The target was the bacterial small ribosomal subunit protein bS6.

Target sequence: MRSYETMYVLSPDLNEEERKGLIERFKNLIVERGGEITNFDEWGKRKLAYPIQKKSEGYYVLMNFNSSPDVSRELERVYRITDGVLRYLIIRTDD

Starting binder sequence: GEVSEDELDRAMDRMLELGTEYQRAARRGDRRRRRRIEAELRRLMRRYGRYLPKAERLFEKLLRQ

Here is the predicted structure of the unmutated complex.
Amino acid sequence: MRSYETMYVLSPDLNEEERKGLIERFKNLIVERGGEITNFDEWGKRKLAYPIQKKSEGYYVLMNFNSSPDVSRELERVYRITDGVLRYLIIRTDD
Amino acid sequence: GEVSEDELDRAMDRMLELGTEYQRAARRGDRRRRRRIEAELRRLMRRYGRYLPKAERLFEKLLRQ
């Protein structure tokens, strides 16, 4: 078990239900593989430094979780292939 | 000299982009690019970090890896 912190940026074009669906998908990916969500902090819409896919805003979410490294790698893979995810970062945080 | 909300938002996005590129450079063993990115990320943290304490903590943890 390792501790992780992830920030991901969702497309502003997602409606509320689509956005919640993606967030739940990422949470479920972690939990179903034996991980645990330890903190969840929606920062909301914020401006981007420059447009991504012609979007000038993104919806920022911060999560902390515990999991095996395999789960963290799978989360990164799923972020990478998910159209509604504009940007992401996963950092190991255990000391 | 206050920093506008728009400027802080753009700084946050830039730091996140750099954080992602930092990890890619580290995985490729590209030490020159990794050091360049770290320098830029630390410049942004010095200028904006006091306005974005949660982000500052996140990127400090990243750079310790």
């Amino acid at each position: 078990m390792r501790s992780y912190e992830t920030m991901y940026v969702l497309s502003p074009d997602l409606n509320e239900e689509e956005r919640k669906g993606l967030i739940e998908r990422f949470k479920n990916l972690i939990v179903e593989r034996g991980g645990e969500i330890t903190n969840f902090d929606e920062w909301g819409k914020r401006k981007l430094a420059y447009p991504i896919q012609k979007k000038s805003e993104g919806y920022y979410v911060l999560m902390n979780f515990n999991s095996s490294p395999d789960v963290s790698r799978e989360l990164e893979r799923v972020y990478r292939i998910t159209d509604g995810v504009l940007r992401y970062l996963i950092i190991r945080t255990d000391d | 000299g206050e920093v506008s909300e728009d400027e802080l938002d753009r700084a946050m996005d830039r730091m996140l982009e750099l954080g992602t590129e930092y990890q890619r450079a580290a995985r490729r063993g590209d030490r020159r690019r990794r050091r360049r990115i770290e320098a830029e990320l630390r410049r942004l943290m010095r200028r904006y970090g006091r306005y974005l304490p949660k982000a500052e903590r996140l990127f400090e943890k990243l750079l310790r890896q």

All structures and reported effects on binding came from computation, not from experiment.

The first round substituted R to V at position 10, in helix 1 of the binder, and its predicted effect was to leave binding as it was. Valine rested against target A49 just as arginine had, suggesting that this contact needed neither a long side chain nor a charge. The starting design remained the baseline.

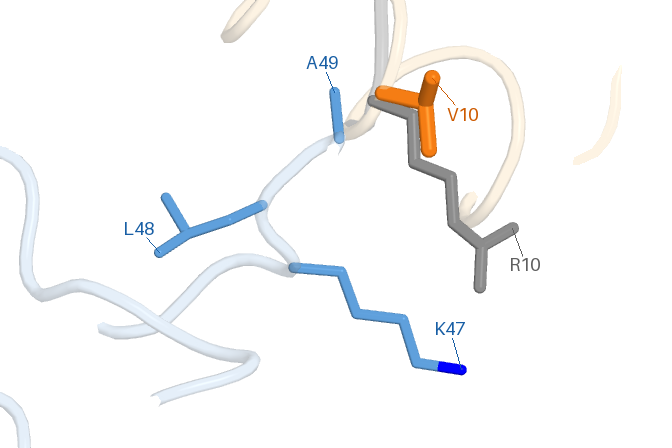
R to V at position 10 near target K47, L48 and A49, with the old side chain in gray, the new one in orange and target residues in blue. These views use one predicted model apiece and draw its polar contacts as dashes; the text follows the consensus of the predictions, so the two can differ.

A binder bearing R to L at position 10 was predicted to engage the target about as tightly as the baseline. Leucine also met target A49, and its greater bulk relative to valine reached no further partner. The substitution was set aside.

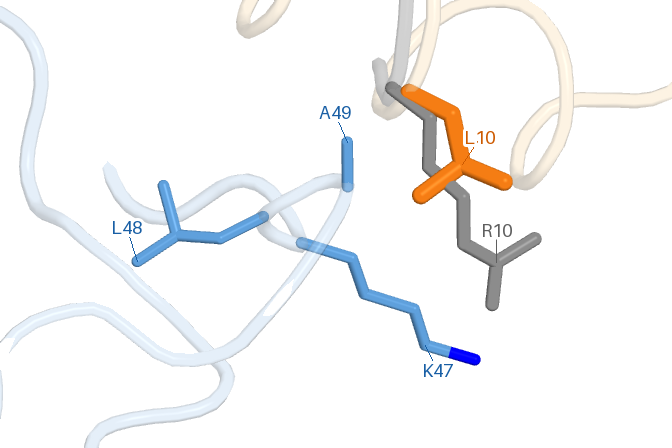
R to L at position 10, with target K47, L48 and A49.

Round three introduced Q to V at position 65, and predicted affinity was maintained. The glutamine, at the binder's C-terminus, had formed a hydrogen bond to the backbone of target R92, whereas valine made no lasting contact. That bond apparently contributed little, and the baseline stood.

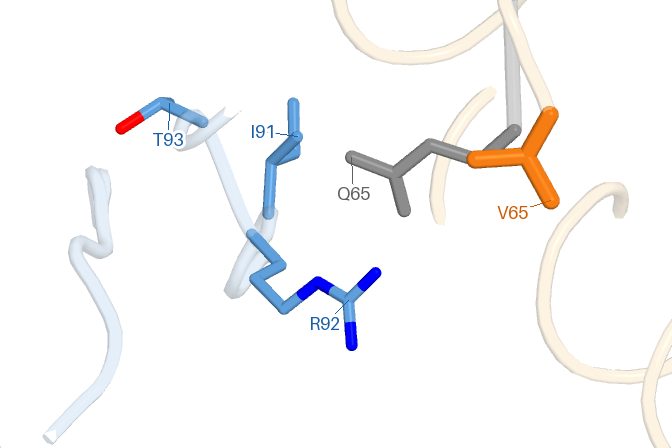
Q to V at position 65, with target I91, R92 and T93.

The computed effect of E to A at position 17 was to leave binding essentially unchanged. This helix 1 glutamate had lain against target R87 without forming a salt bridge, which may explain why an alanine that only grazed R87 served equally well. E17 was retained.

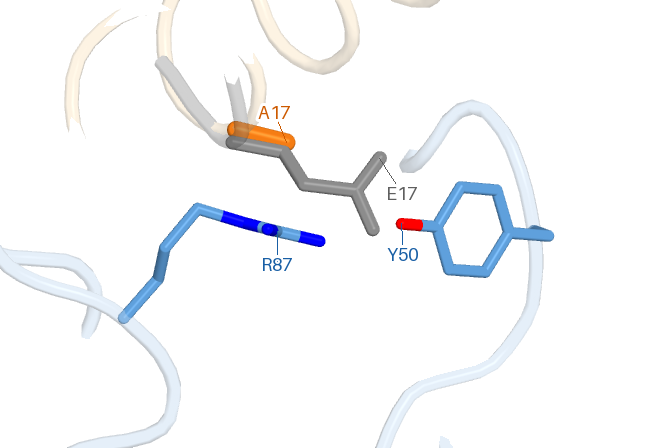
E to A at position 17, with target Y50 and R87.

With F to M at position 59, in helix 3, the binder was expected to hold the target about as firmly as the baseline did. The phenylalanine ring had leaned on target L89, which methionine scarcely reached, while binder M12 gained a contact with target R46. The ring seemed dispensable in this setting, but the substitution offered no advantage and was not kept.

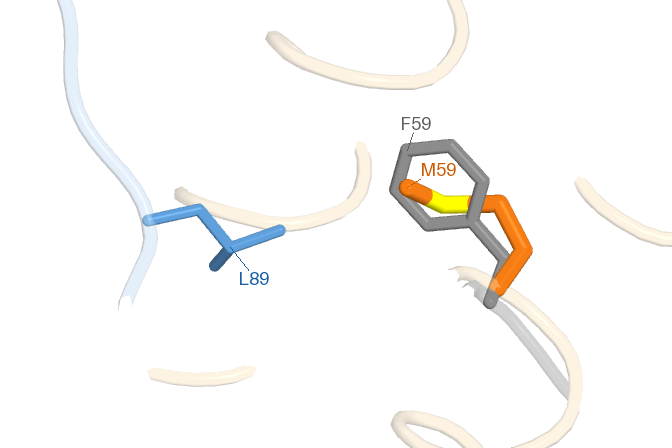
F to M at position 59, with target L89.

Round six tested K to L at position 61, and modelled affinity held steady. Leucine preserved the contact between this part of helix 3 and target T93 but could not reproduce lysine's salt bridge with target E5. Surface ion pairs compete with water and often yield little net benefit, as may have been the case here. The baseline was unchanged.

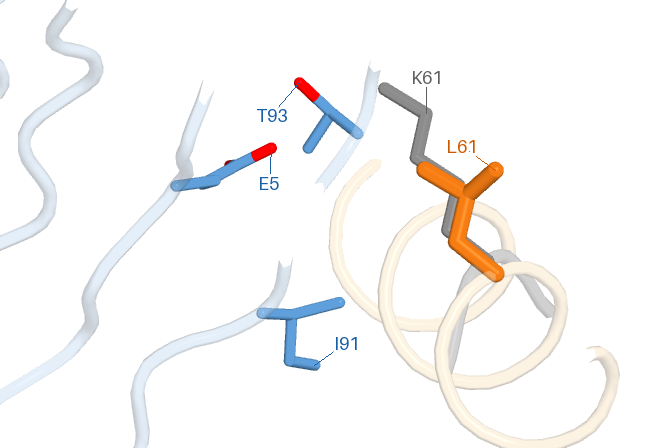
K to L at position 61, with target E5, I91 and T93.

The predicted effect of L to F at position 58 was to strengthen binding greatly. From helix 3, leucine had touched target E5 and I91. Phenylalanine kept both and extended to T6, M7, L62 and L89 on the target's strands. Nearby, binder A55 came against target W43, and binder F59 shifted from target L89 to M7. The broad aromatic ring probably covered a largely nonpolar patch of sheet that leucine had left underfilled. This design became the baseline.

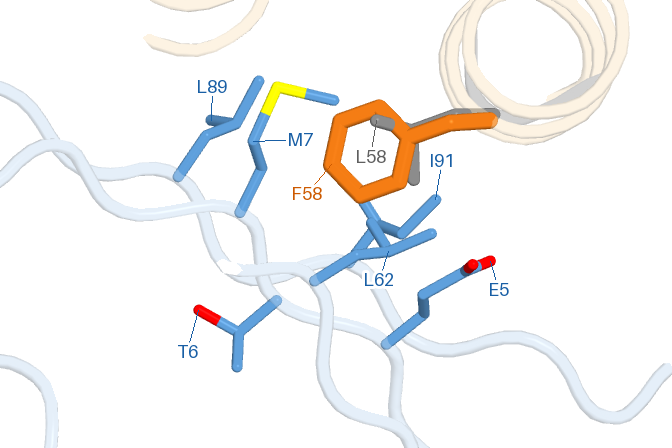
L to F at position 58, with target E5, T6, M7, L62, L89 and I91.

A binder carrying A to V at position 55 was computed to bind about as tightly as this new baseline. Valine sat against target W43 as alanine had, so the added bulk in helix 3 found no new partner. Elsewhere, binder F59 lost contact with target M7, and binder R10 approached the similarly charged target K47, without an evident net cost. Alanine stayed.

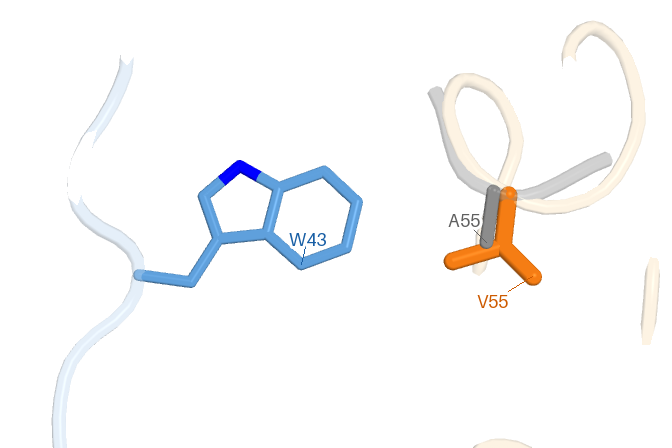
A to V at position 55, with target W43.

Round nine introduced D to L at position 9, and predicted affinity worsened. The helix 1 aspartate had lain against target R46 and K47, forming a salt bridge with the former and a hydrogen bond to the backbone of the latter. Leucine merely rested on R46, and binder F59 again lost target M7. The likeliest cause of the decline was the missing carboxylate, which had suited both the positive charge and the available backbone in this stretch of the target. The substitution was rejected.

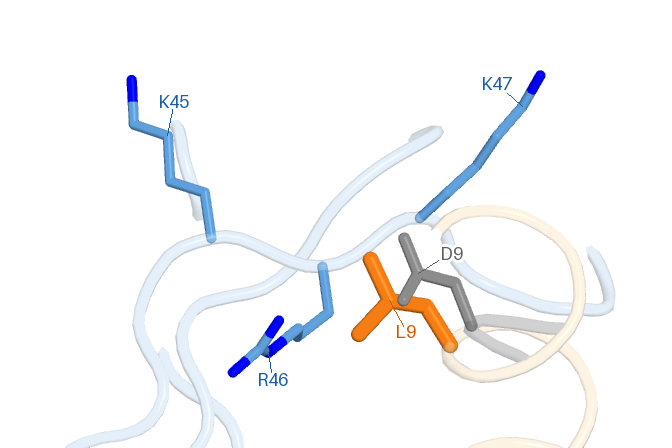
D to L at position 9, with target K45, R46 and K47.

The modelled effect of D to E at position 13 was to leave binding much as it was. Glutamate preserved the hydrogen bond from helix 1 to the backbone of target A49 and the salt bridge with R87, but gave up the contact with L48 and the hydrogen bond to Y60. Binder F59 and L62 gained contacts with target L89, while binder D6 lost target K47. These shifts may have balanced out or simply mattered little, and the baseline stood.

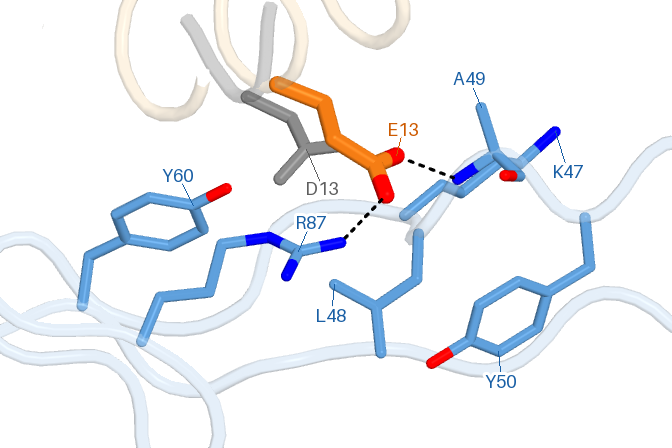
D to E at position 13, with target K47, L48, A49, Y50, Y60 and R87.

The binder bearing Q to R at position 65 was predicted to engage the target about as well as the baseline. In place of glutamine's hydrogen bond to the backbone of target R92, arginine brought a like charge close to that residue. Together with the earlier valine, this suggested that the chain end was tolerant, perhaps because it could move freely. Glutamine was retained.

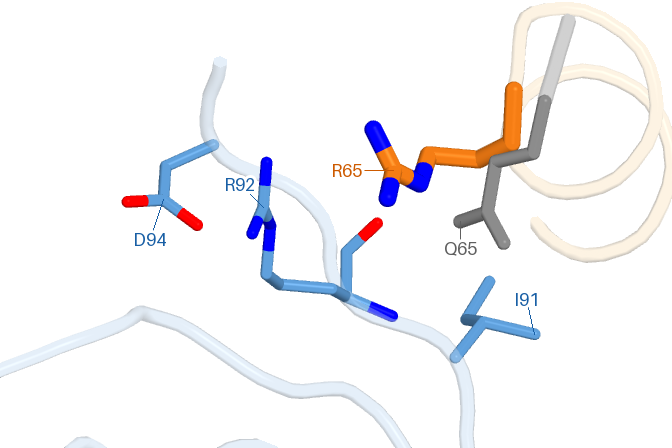
Q to R at position 65, with target I91, R92 and D94.

Round twelve tested F to L at position 59, and computed affinity fell. In the baseline the ring lay against target M7, whereas leucine had no stable partner on the target. That loss alone was an incomplete explanation, since the same contact had vanished without penalty in round eight. Methionine had also been tolerated here, although before F58 was introduced, so branched leucine may have fitted poorly among its neighbours. F59 was kept.

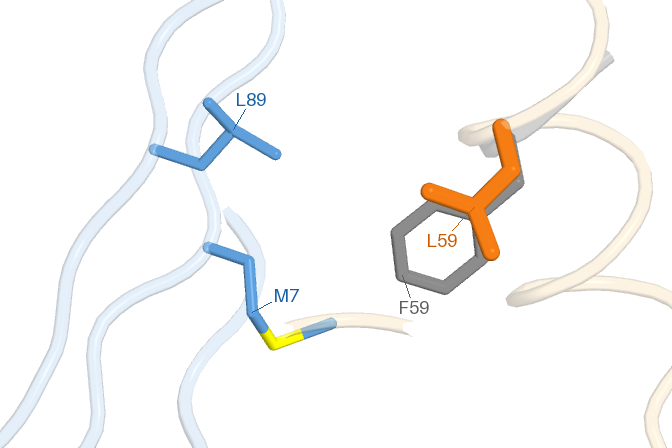
F to L at position 59, with target M7 and L89.

The predicted effect of M to L at position 12 was to strengthen binding. The helix 1 methionine had contacted target M7, W43, R46 and Y60, and leucine kept all of these except M7. The contacts therefore did not explain the gain, although a less flexible side chain may have been cheaper to immobilize against the aromatic rings. L12 joined F58 in the baseline.

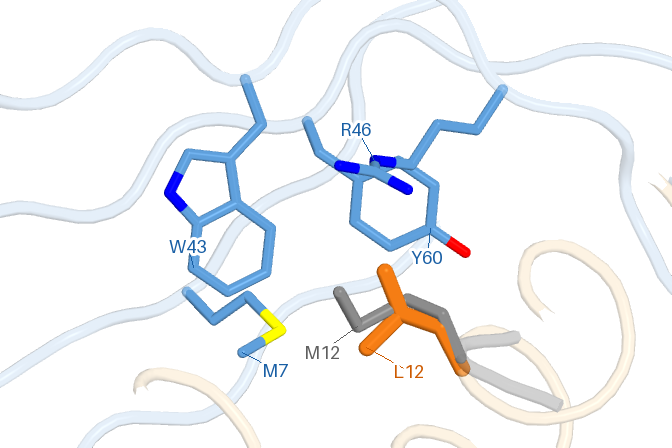
M to L at position 12, with target M7, W43, R46 and Y60.

A binder with L to Q at position 16 was expected to hold the target less tightly than the baseline. Glutamine reached the same target residues from helix 1, namely M7, R87 and L89, but placed a polar amide beside nonpolar side chains, probably at a cost in lost hydration. The surrounding contacts also shifted: despite some gains, binder T20 lost its hydrogen bond to the backbone of target Y88, and binder E17 and Q23 no longer lay against target R87 and L89, respectively. Leucine was retained.

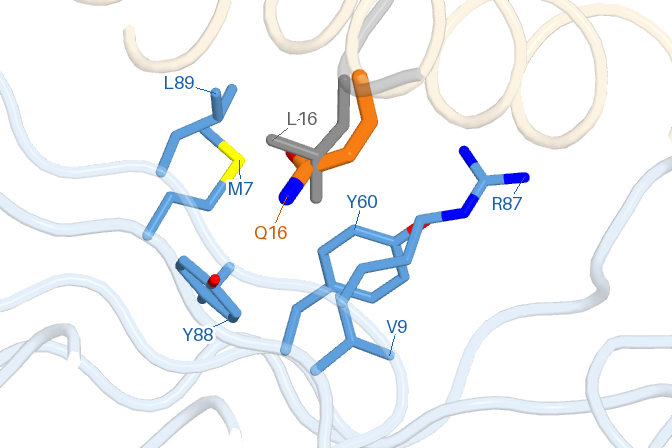
L to Q at position 16, with target M7, V9, Y60, R87, Y88 and L89.

Round fifteen introduced F to A at position 58, and predicted affinity dropped sharply. Alanine touched only target E5, abandoning the ring's contacts with target T6, M7, L62, L89 and I91. A new salt bridge between binder K61 and target D95 did not make up the loss. With the earlier leucine comparison, this supported the inference that the patch rewarded a large nonpolar side chain, and F58 stayed.

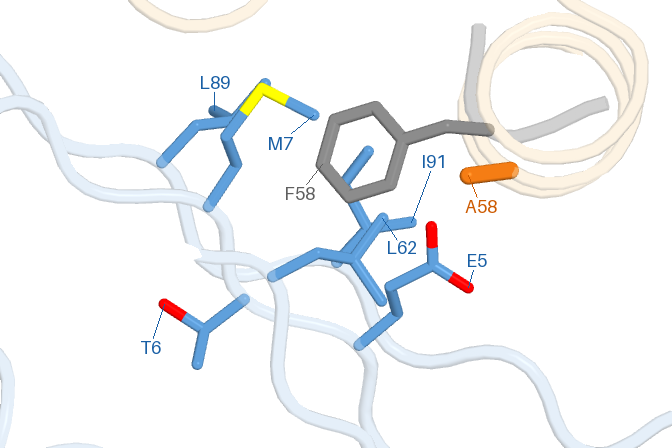
F to A at position 58, with target E5, T6, M7, L62, L89 and I91.

The computed effect of K to G at position 54 was to leave binding about the same. Glycine removed the salt bridge from helix 3 to target D41 and only brushed W43, against which lysine had rested. As at position 61, the ion pair appeared expendable, but the substitution was not carried forward.

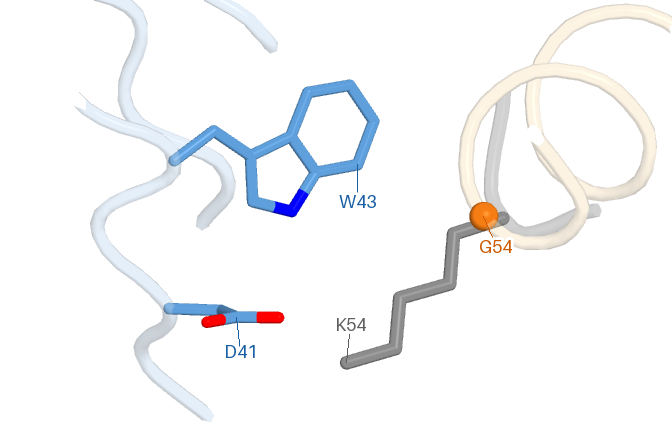
K to G at position 54, with target D41 and W43.

The binder carrying R to H at position 10 was modelled to bind about as tightly as the baseline. Histidine kept the contact with target A49 and added one with K47, apparently too peripheral to matter. The baseline kept its arginine.

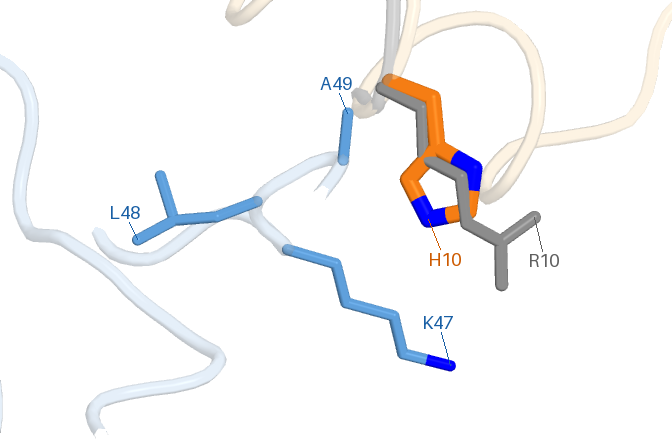
R to H at position 10, with target K47, L48 and A49.

Round eighteen tested D to S at position 13, and predicted affinity improved. Serine still lay against target L48 and A49 and kept the hydrogen bond to the A49 backbone, but lost the hydrogen bond to Y60 and the salt bridge with R87. Binder L12, E17 and T20 also lost interactions with target R46, R87 and Y88, respectively, so the contacts did not account for the gain. Possibly a small neutral side chain satisfied the loop backbone at a lower desolvation cost than either aspartate or glutamate. S13 entered the baseline.

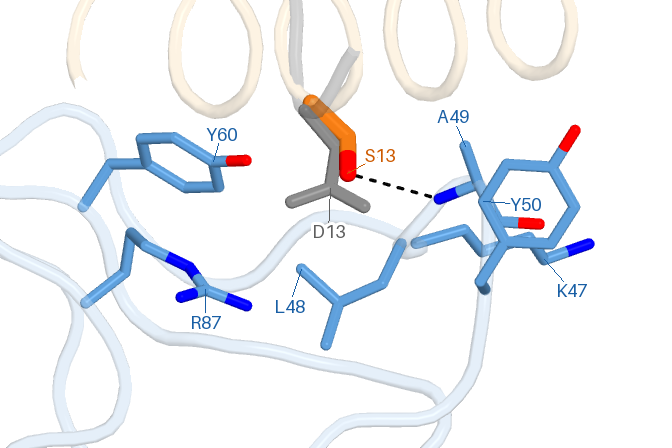
D to S at position 13, with target K47, L48, A49, Y50, Y60 and R87.

The predicted effect of R to I at position 10 was to leave binding unchanged. Isoleucine touched target A49, as had every residue tried there, reinforcing the impression that this contact was indifferent to side-chain chemistry. It was not adopted.

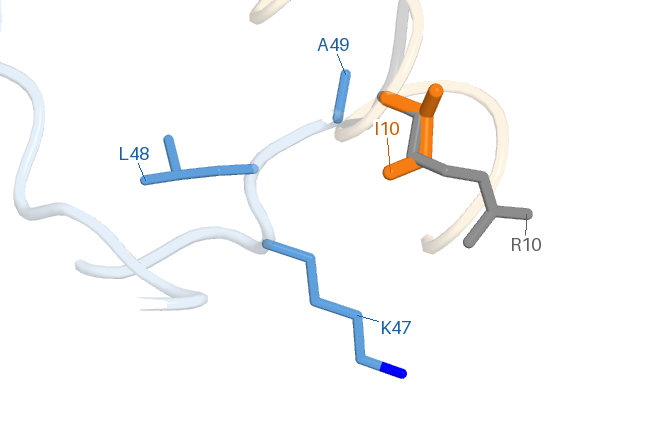
R to I at position 10, with target K47, L48 and A49.

The best design overall combined L to F at position 58, M to L at position 12 and D to S at position 13. It was predicted to bind far better than the starting design, and its interface was modelled with confidence.

Final binder sequence: GEVSEDELDRALSRMLELGTEYQRAARRGDRRRRRRIEAELRRLMRRYGRYLPKAERFFEKLLRQ

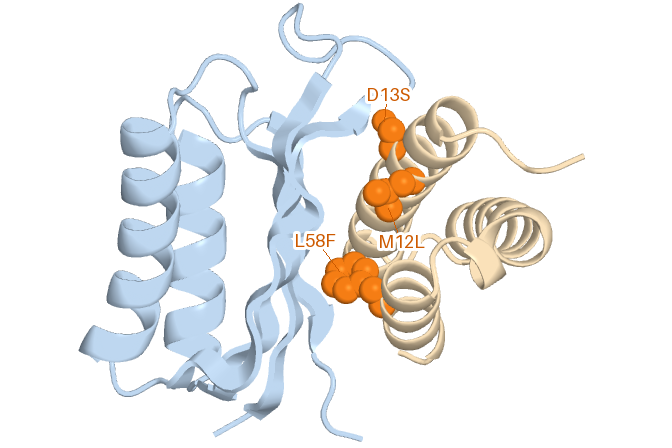
The whole final complex, with the target in pale blue, the binder in pale orange and the side chains that differ from the start as orange spheres.

Taken together, the predictions favored a binder that covered the target's sheet with well-fitted nonpolar side chains. Binder position 58 mattered most, with phenylalanine spanning the patch around target M7, L62, L89 and I91, and phenylalanine was also preferred to leucine beside it at position 59. In helix 1, leucine was favored at position 12, against target W43 and Y60, and at position 16, against target M7 and L89. Along target R46 to A49, the preference turned to short polar side chains that could form hydrogen bonds to the backbone: aspartate at binder position 9, which also paired with R46, and serine rather than an acid at position 13.

The changes to avoid, according to the predictions, were shrinking F58, placing leucine next to it at position 59, introducing a polar amide at position 16 and exchanging the carboxylate of D9 for a nonpolar group. Binder positions 10, 17, 54, 55, 61 and 65 tolerated the substitutions tried, even where a salt bridge or hydrogen bond was lost, but none of those offered a predicted gain.